A minibinder against a FeoA-like ferrous iron transporter protein

The surface covered by the binder combined an exposed strand, a loop rich in proline and glycine, and a hydrophobic patch between helices bordered by arginines. It belonged to the ferrous iron transporter FeoA-like domain-containing protein from unclassified Candidatus Aminicenantes. All structures and binding effects here were computed, and none was measured.

Target sequence: MISLLEAPQDKPLRIVAIQGPEGARRRLLSLGLRTGIMVELSSQAPFGGPVLVKDKEKGMCFALGRGIARRIQVDIVDGRK

Starting binder, 75 residues: SRKERIIAKAEKLHEEVSKKWRKAGKTKEANTQEKVFNKYRKKRDVSMMRLLALGFKAILEGDDDHVYAQPISNQ

This is the structural model for those sequences.
Amino acid sequence: MISLLEAPQDKPLRIVAIQGPEGARRRLLSLGLRTGIMVELSSQAPFGGPVLVKDKEKGMCFALGRGIARRIQVDIVDGRK
Amino acid sequence: SRKERIIAKAEKLHEEVSKKWRKAGKTKEANTQEKVFNKYRKKRDVSMMRLLALGFKAILEGDDDHVYAQPISNQ
């Protein structure tokens, strides 16, 4: 597993862990960013830019600060789900 | 129109962030982000432009832990 900041763009990723304070993790959960979901990086932002993530199954897009993105751990899915 | 106002706001905030990074000597980072921004502006992807605007504003305010969400737009 790797940090979302290290993940490749435009590949299916599965969230396997979310680290950090409980309040931050609850906020992500309330928006539907939780372990087990499939997401794709639409485009990685450079230094300090927002990290853009899509959940195509639920039809949602997210803009994440790099502090949040660093704490999200993902696996690269081989396309079989 | 509403879509044009969203795009204009995103353009203003992107310009502010880009200026800040170039003044700090982060020209490569500003160029890379400009390519990302222009991708969505060229597509007129209002949903992504709104998300970028929110993200840029949070960056200018020093919020590294922001999270914003919105439905994928069909335009």

The binder's strand paired with the target's through backbone hydrogen bonds to target Cys61 and Ala63. Its third helix lay across that strand and target Pro50 and Leu52, while its first two helices met the target loop from Pro46 to Gly49. The starting design was the first incumbent, the running best from which each mutant was made and against which it was judged.

G55A, in the binder's third helix, was strongly disfavored by the calculation. Gly55 had only grazed target Pro50, whereas alanine pressed against both Pro50 and Pro46. New contacts formed elsewhere, but others broke, including that of binder Met48 with target Leu52. The added methyl probably disturbed the seating of the helix on the target loop.

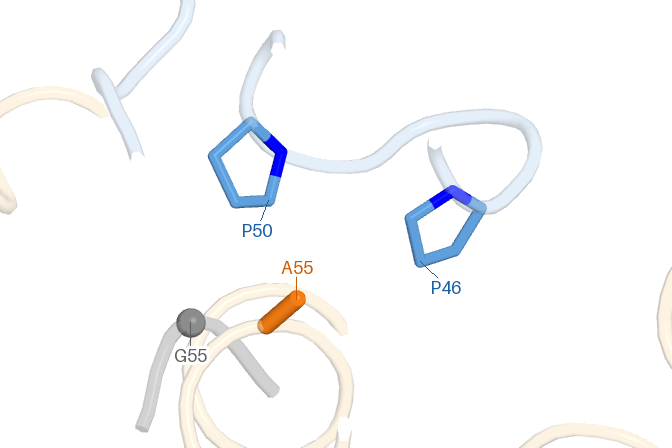
G55A beside target Pro46 and Pro50, with the old side chain in gray, the new one in orange and target residues in blue. Only one of the repeated predictions is pictured each time, with dashes for its possible hydrogen bonds; the text goes by what most predictions agree on, which may be fewer bonds.

E29N, in the second helix, made the modelled interaction much weaker. Glutamate had rested on target Pro46 and Phe47, and the shorter asparagine found no lasting partner. Binder Trp21 also lost target Phe47 and Gly48. Glutamate had formed no salt bridge with the target, so its value may have lain in its reach.

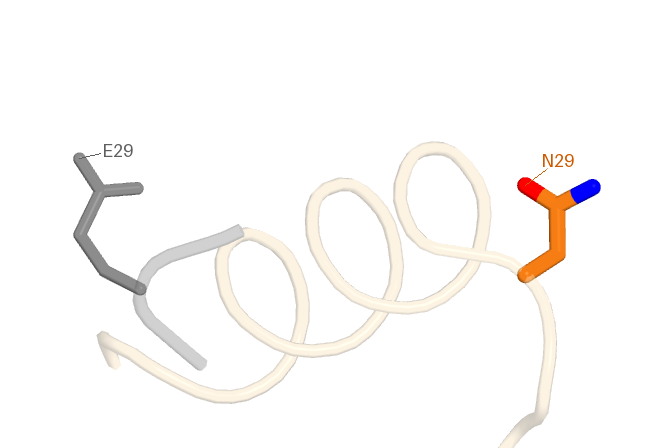
E29N with the old binder laid onto the new pose and no target residue near enough to draw.

The L52E mutant ranked far lower. Binder Leu52, in the third helix, had lain against the target's own Leu52, and with glutamate the binder could not be placed reliably. The likely cause was the cost of burying a charge against a hydrophobic side chain.

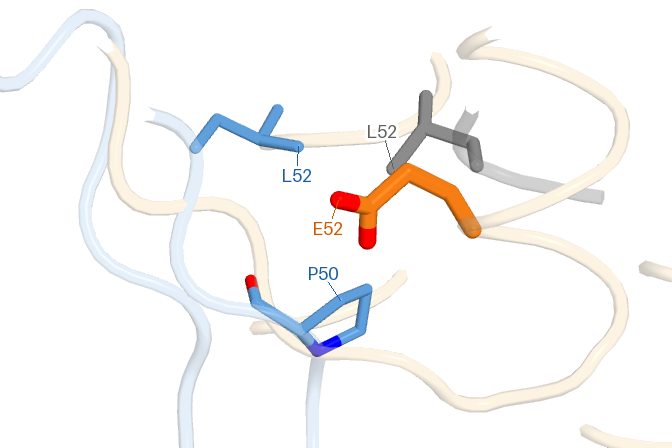
L52E laid onto the earlier design's pose, near target Pro50 and Leu52.

Y68G, in the binder's strand, was expected to hurt greatly. Glycine kept the backbone hydrogen bond that tyrosine had made with target Ala63, but the side chain of binder His66 lost its bond to target Gly65, and binder Val36 left target Ser43. Glycine is flexible and a poor strand former, so it may have loosened this segment.

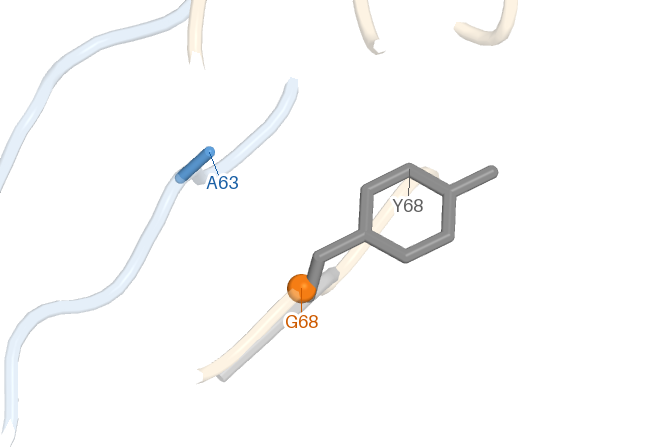
Y68G across from target Ala63.

Y68F, at the same position, was favored by the calculation and became the incumbent. The backbone bond to target Ala63 persisted, while target Phe47 exchanged its contact with binder Trp21 for one with binder Thr32. Phenylalanine preserved a ring well suited to a strand, but the contacts did not show why removing the hydroxyl helped.

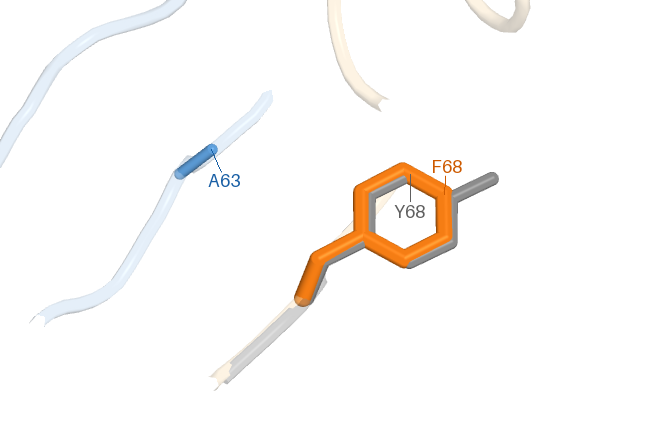
Y68F across from target Ala63.

With V67F, the modelled interaction became much weaker. This strand valine had nestled among target Leu28, Leu31, Leu64 and Ile68. Phenylalanine instead met target Pro21 and Arg71, with the binder docked differently, suggesting that the hydrophobic pocket could not take the ring in the original arrangement.

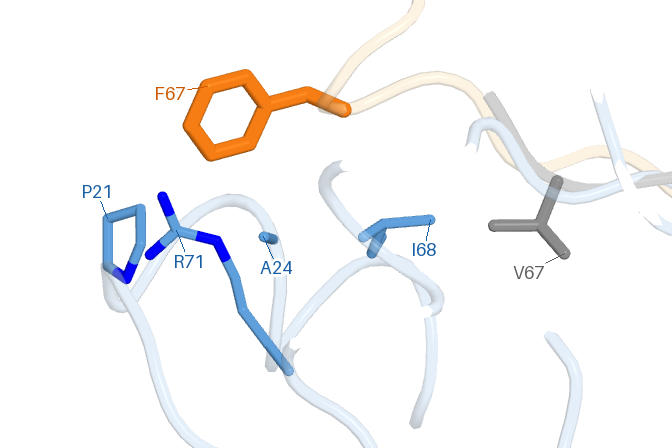
V67F with the old binder laid onto the new pose, among target Pro21, Ala24, Ile68 and Arg71.

F56Y, in the third helix, ranked higher and was carried forward with Y68F. Both rings lay against target Pro50, a common pairing of an aromatic face with proline. The hydroxyl may have suited a partly exposed edge of the interface, although no change in contacts accounted for the gain.

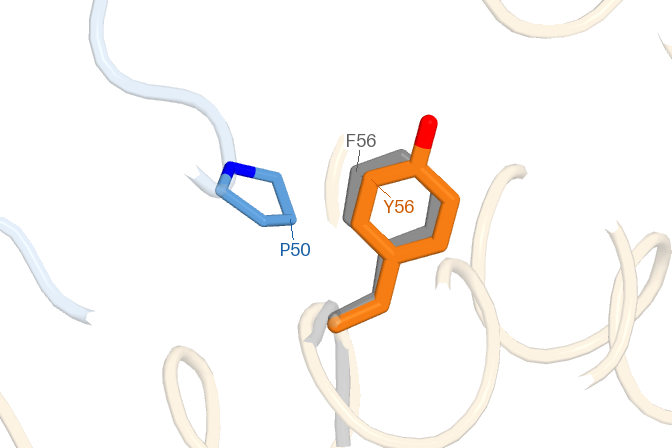
F56Y next to target Pro50.

T32E, in the second helix, left the ranking about level and was not kept. Glutamate touched target Phe47 just as threonine had. The position apparently tolerated a longer, charged side chain, perhaps because the carboxylate could remain in water.

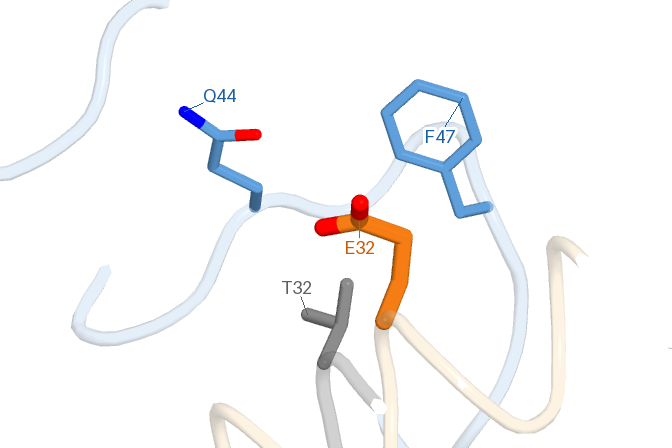
T32E near target Gln44 and Phe47.

The calculation strongly disfavored A69W. Alanine had pointed from the binder's strand onto target Phe62, and the tryptophan mutant gave no dependable model of the complex. Paired backbones hold this position close to the target, which probably left too little room for an indole.

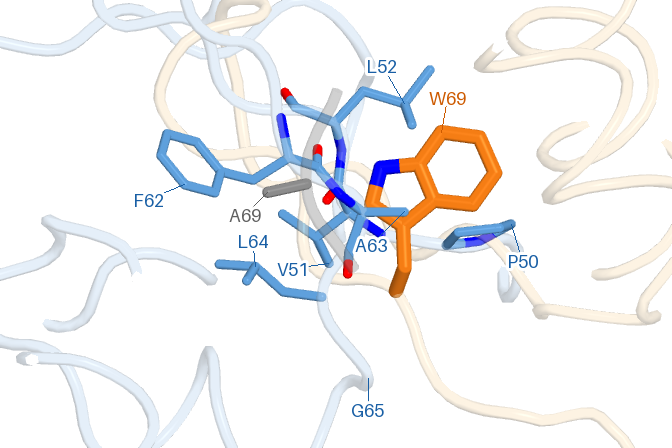
A69W laid onto the earlier design's pose, with target Pro50 to Leu52 and Phe62 to Gly65.

G55K was expected to hurt severely. Where glycine had skimmed target Pro50, lysine left the binder without a well-defined placement. A long side chain with a charged tip was presumably hard to accommodate between the third helix and this largely nonpolar surface.

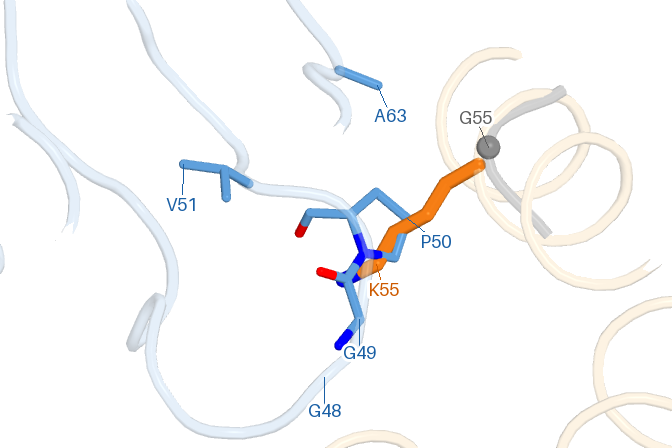
G55K laid onto the earlier design's pose, near target Gly48 to Val51 and Ala63.

V67W, in the strand, ranked far below the incumbent. Valine's fit against target Leu28, Leu31, Leu64 and Ile68 gave way to a complex too uncertain for contacts to be read. As with phenylalanine, excess bulk seemed the likeliest explanation.

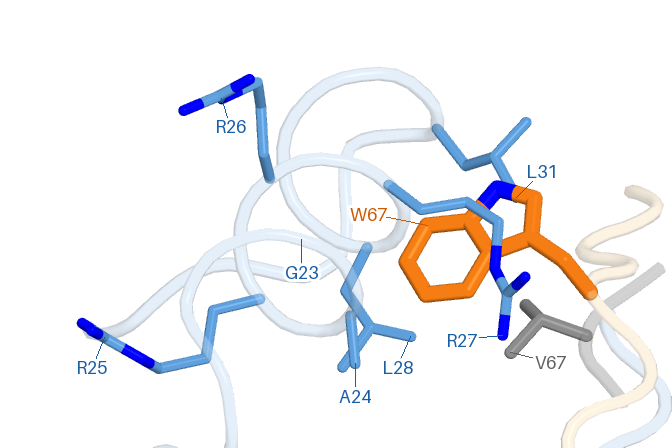
V67W laid onto the earlier design's pose, beside target Gly23 to Leu28 and Leu31.

L51I, in the third helix, weakened the modelled interaction greatly. Isoleucine covered target Cys61, Phe62 and Ala63 as leucine had, and binder Pro71 gained a contact with target Met60, so the contacts did not explain the drop. Isoleucine branches closer to the backbone, which may have suited the helix or the local packing less well.

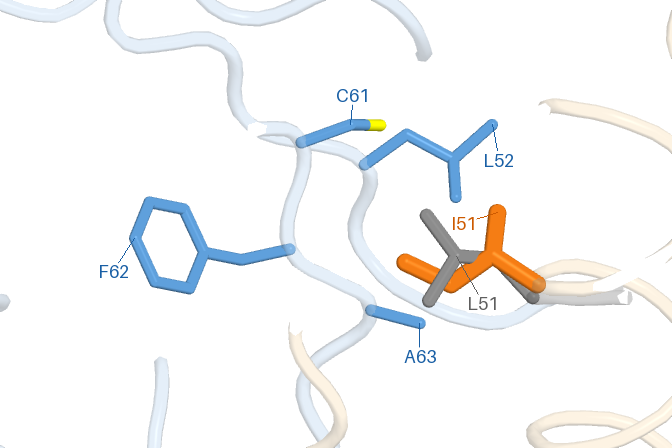
L51I with target Leu52, Cys61, Phe62 and Ala63.

G55Y was neither favored nor disfavored by the calculation, and the incumbent stayed. In place of glycine's faint touch, tyrosine hydrogen-bonded to the backbone of target Pro50 and lay against Pro50, Val51, Leu52 and Ala63. The binder shifted, gaining contacts along the target loop, while binder Met48 lost target Leu52 and binder Leu51 lost target Phe62. A large residue could therefore fit here. Its new interactions perhaps repaid the cost of rearrangement in a way that alanine and lysine could not.

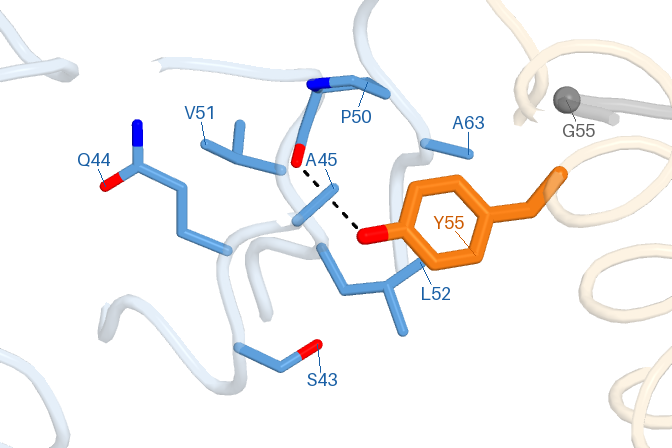
G55Y among target Ser43 to Ala45, Pro50 to Leu52, and Ala63.

H66F, in the loop leading into the binder's strand, made the modelled interaction stronger and joined Y68F and F56Y in the incumbent. Histidine had touched target Leu64 and Gly65, and its side chain had bonded to the Gly65 backbone. Phenylalanine gave up that bond, kept the packing and the bond between backbones, and also reached target Pro50 and Ala63. Broader nonpolar coverage seemed to outweigh the lost polar interaction.

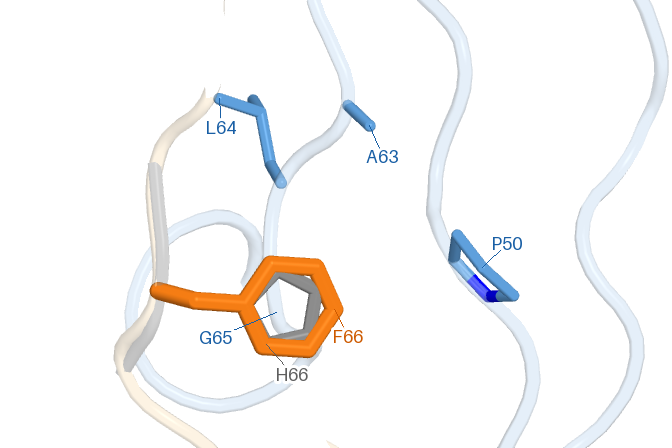
H66F with target Pro50, Ala63, Leu64 and Gly65.

V67W, now made alongside binder Phe66, was again strongly disfavored by the calculation. This time the binder could be placed, and tryptophan touched target Leu28 and Leu31. It lacked valine's contacts with target Leu64 and Ile68 and the backbone hydrogen bond to target Arg27, consistent with a ring too large to settle into the pocket.

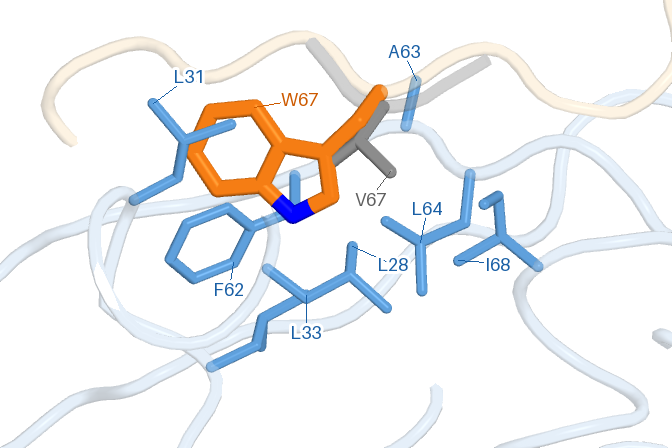
V67W among target Leu28, Leu31, Leu33, Phe62 to Leu64, and Ile68.

Q33W, in the second helix, ranked lower. Glutamine had touched only target Pro46, while tryptophan spread over target Ser43 to Pro46 and Leu52. Binder Trp21 moved from target Gly48 and Gly49 to Ala45 and Pro46, and target Phe47 traded binder Glu29 for binder Lys26. The wider footprint may have come at the expense of a better fit around the target loop.

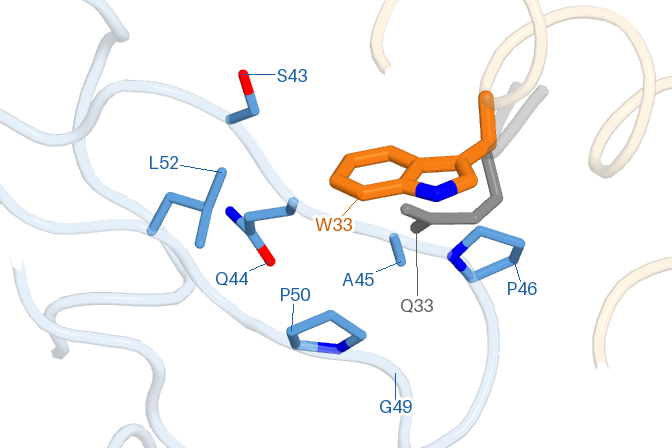
Q33W near target Ser43 to Pro46, Gly49, Pro50 and Leu52.

F68Y, which restored the strand's original tyrosine, left the modelled interaction about unchanged and was not adopted. Either residue made the backbone bond to target Ala63. The earlier advantage of phenylalanine thus did not reappear alongside binder Tyr56 and Phe66, and it may have depended on context or reflected variation in the calculation.

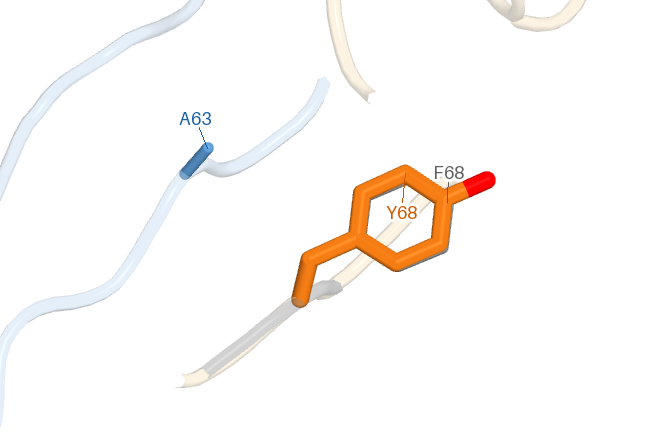
F68Y across from target Ala63.

The best design overall carried F56Y, H66F and Y68F. It ranked far higher than the start, and its interface was predicted with confidence.

Final binder: SRKERIIAKAEKLHEEVSKKWRKAGKTKEANTQEKVFNKYRKKRDVSMMRLLALGYKAILEGDDDFVFAQPISNQ

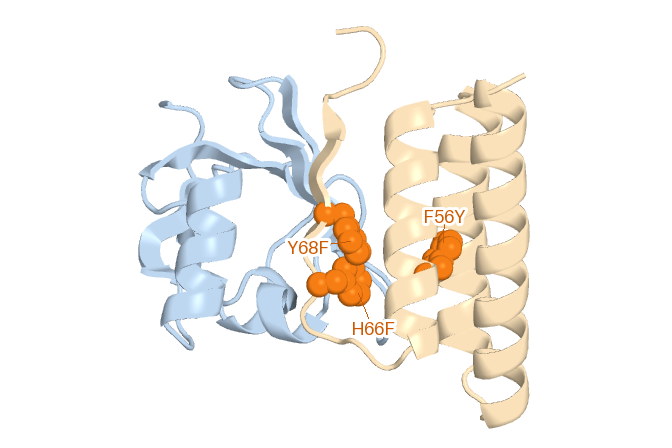
The whole final complex, with the target in pale blue, the binder in pale orange and the side chains of F56Y, H66F and Y68F as orange spheres.

The predictions favored a binder that followed the target's exposed strand backbone to backbone, with binder Asp64, Phe66, Phe68, Gln70 and Ile72 bonding along the stretch from target Gly67 back to Gly59. Within that segment they preferred phenylalanine to histidine at binder position 66, a compact valine at 67 for the leucine-lined pocket, an aromatic ring over glycine at 68, and alanine over tryptophan at 69. The salt bridge from binder Asp65 to target Arg71 was present in both the starting and final designs but was never tested by replacement.

On the binder's helices, the predictions favored leucine at 51 and 52, tyrosine at 56 against target Pro50, and glutamate over asparagine at 29 against target Pro46 and Phe47. Binder position 32 accepted threonine or glutamate, and 55 accepted glycine or, with a shifted pose, tyrosine. The choices to avoid, by these calculations, were large rings at 33, 67 and 69, a negative charge at 52, isoleucine at 51, and alanine or lysine at 55. Touching more of this target was not enough to improve a design when established contacts were displaced in the process.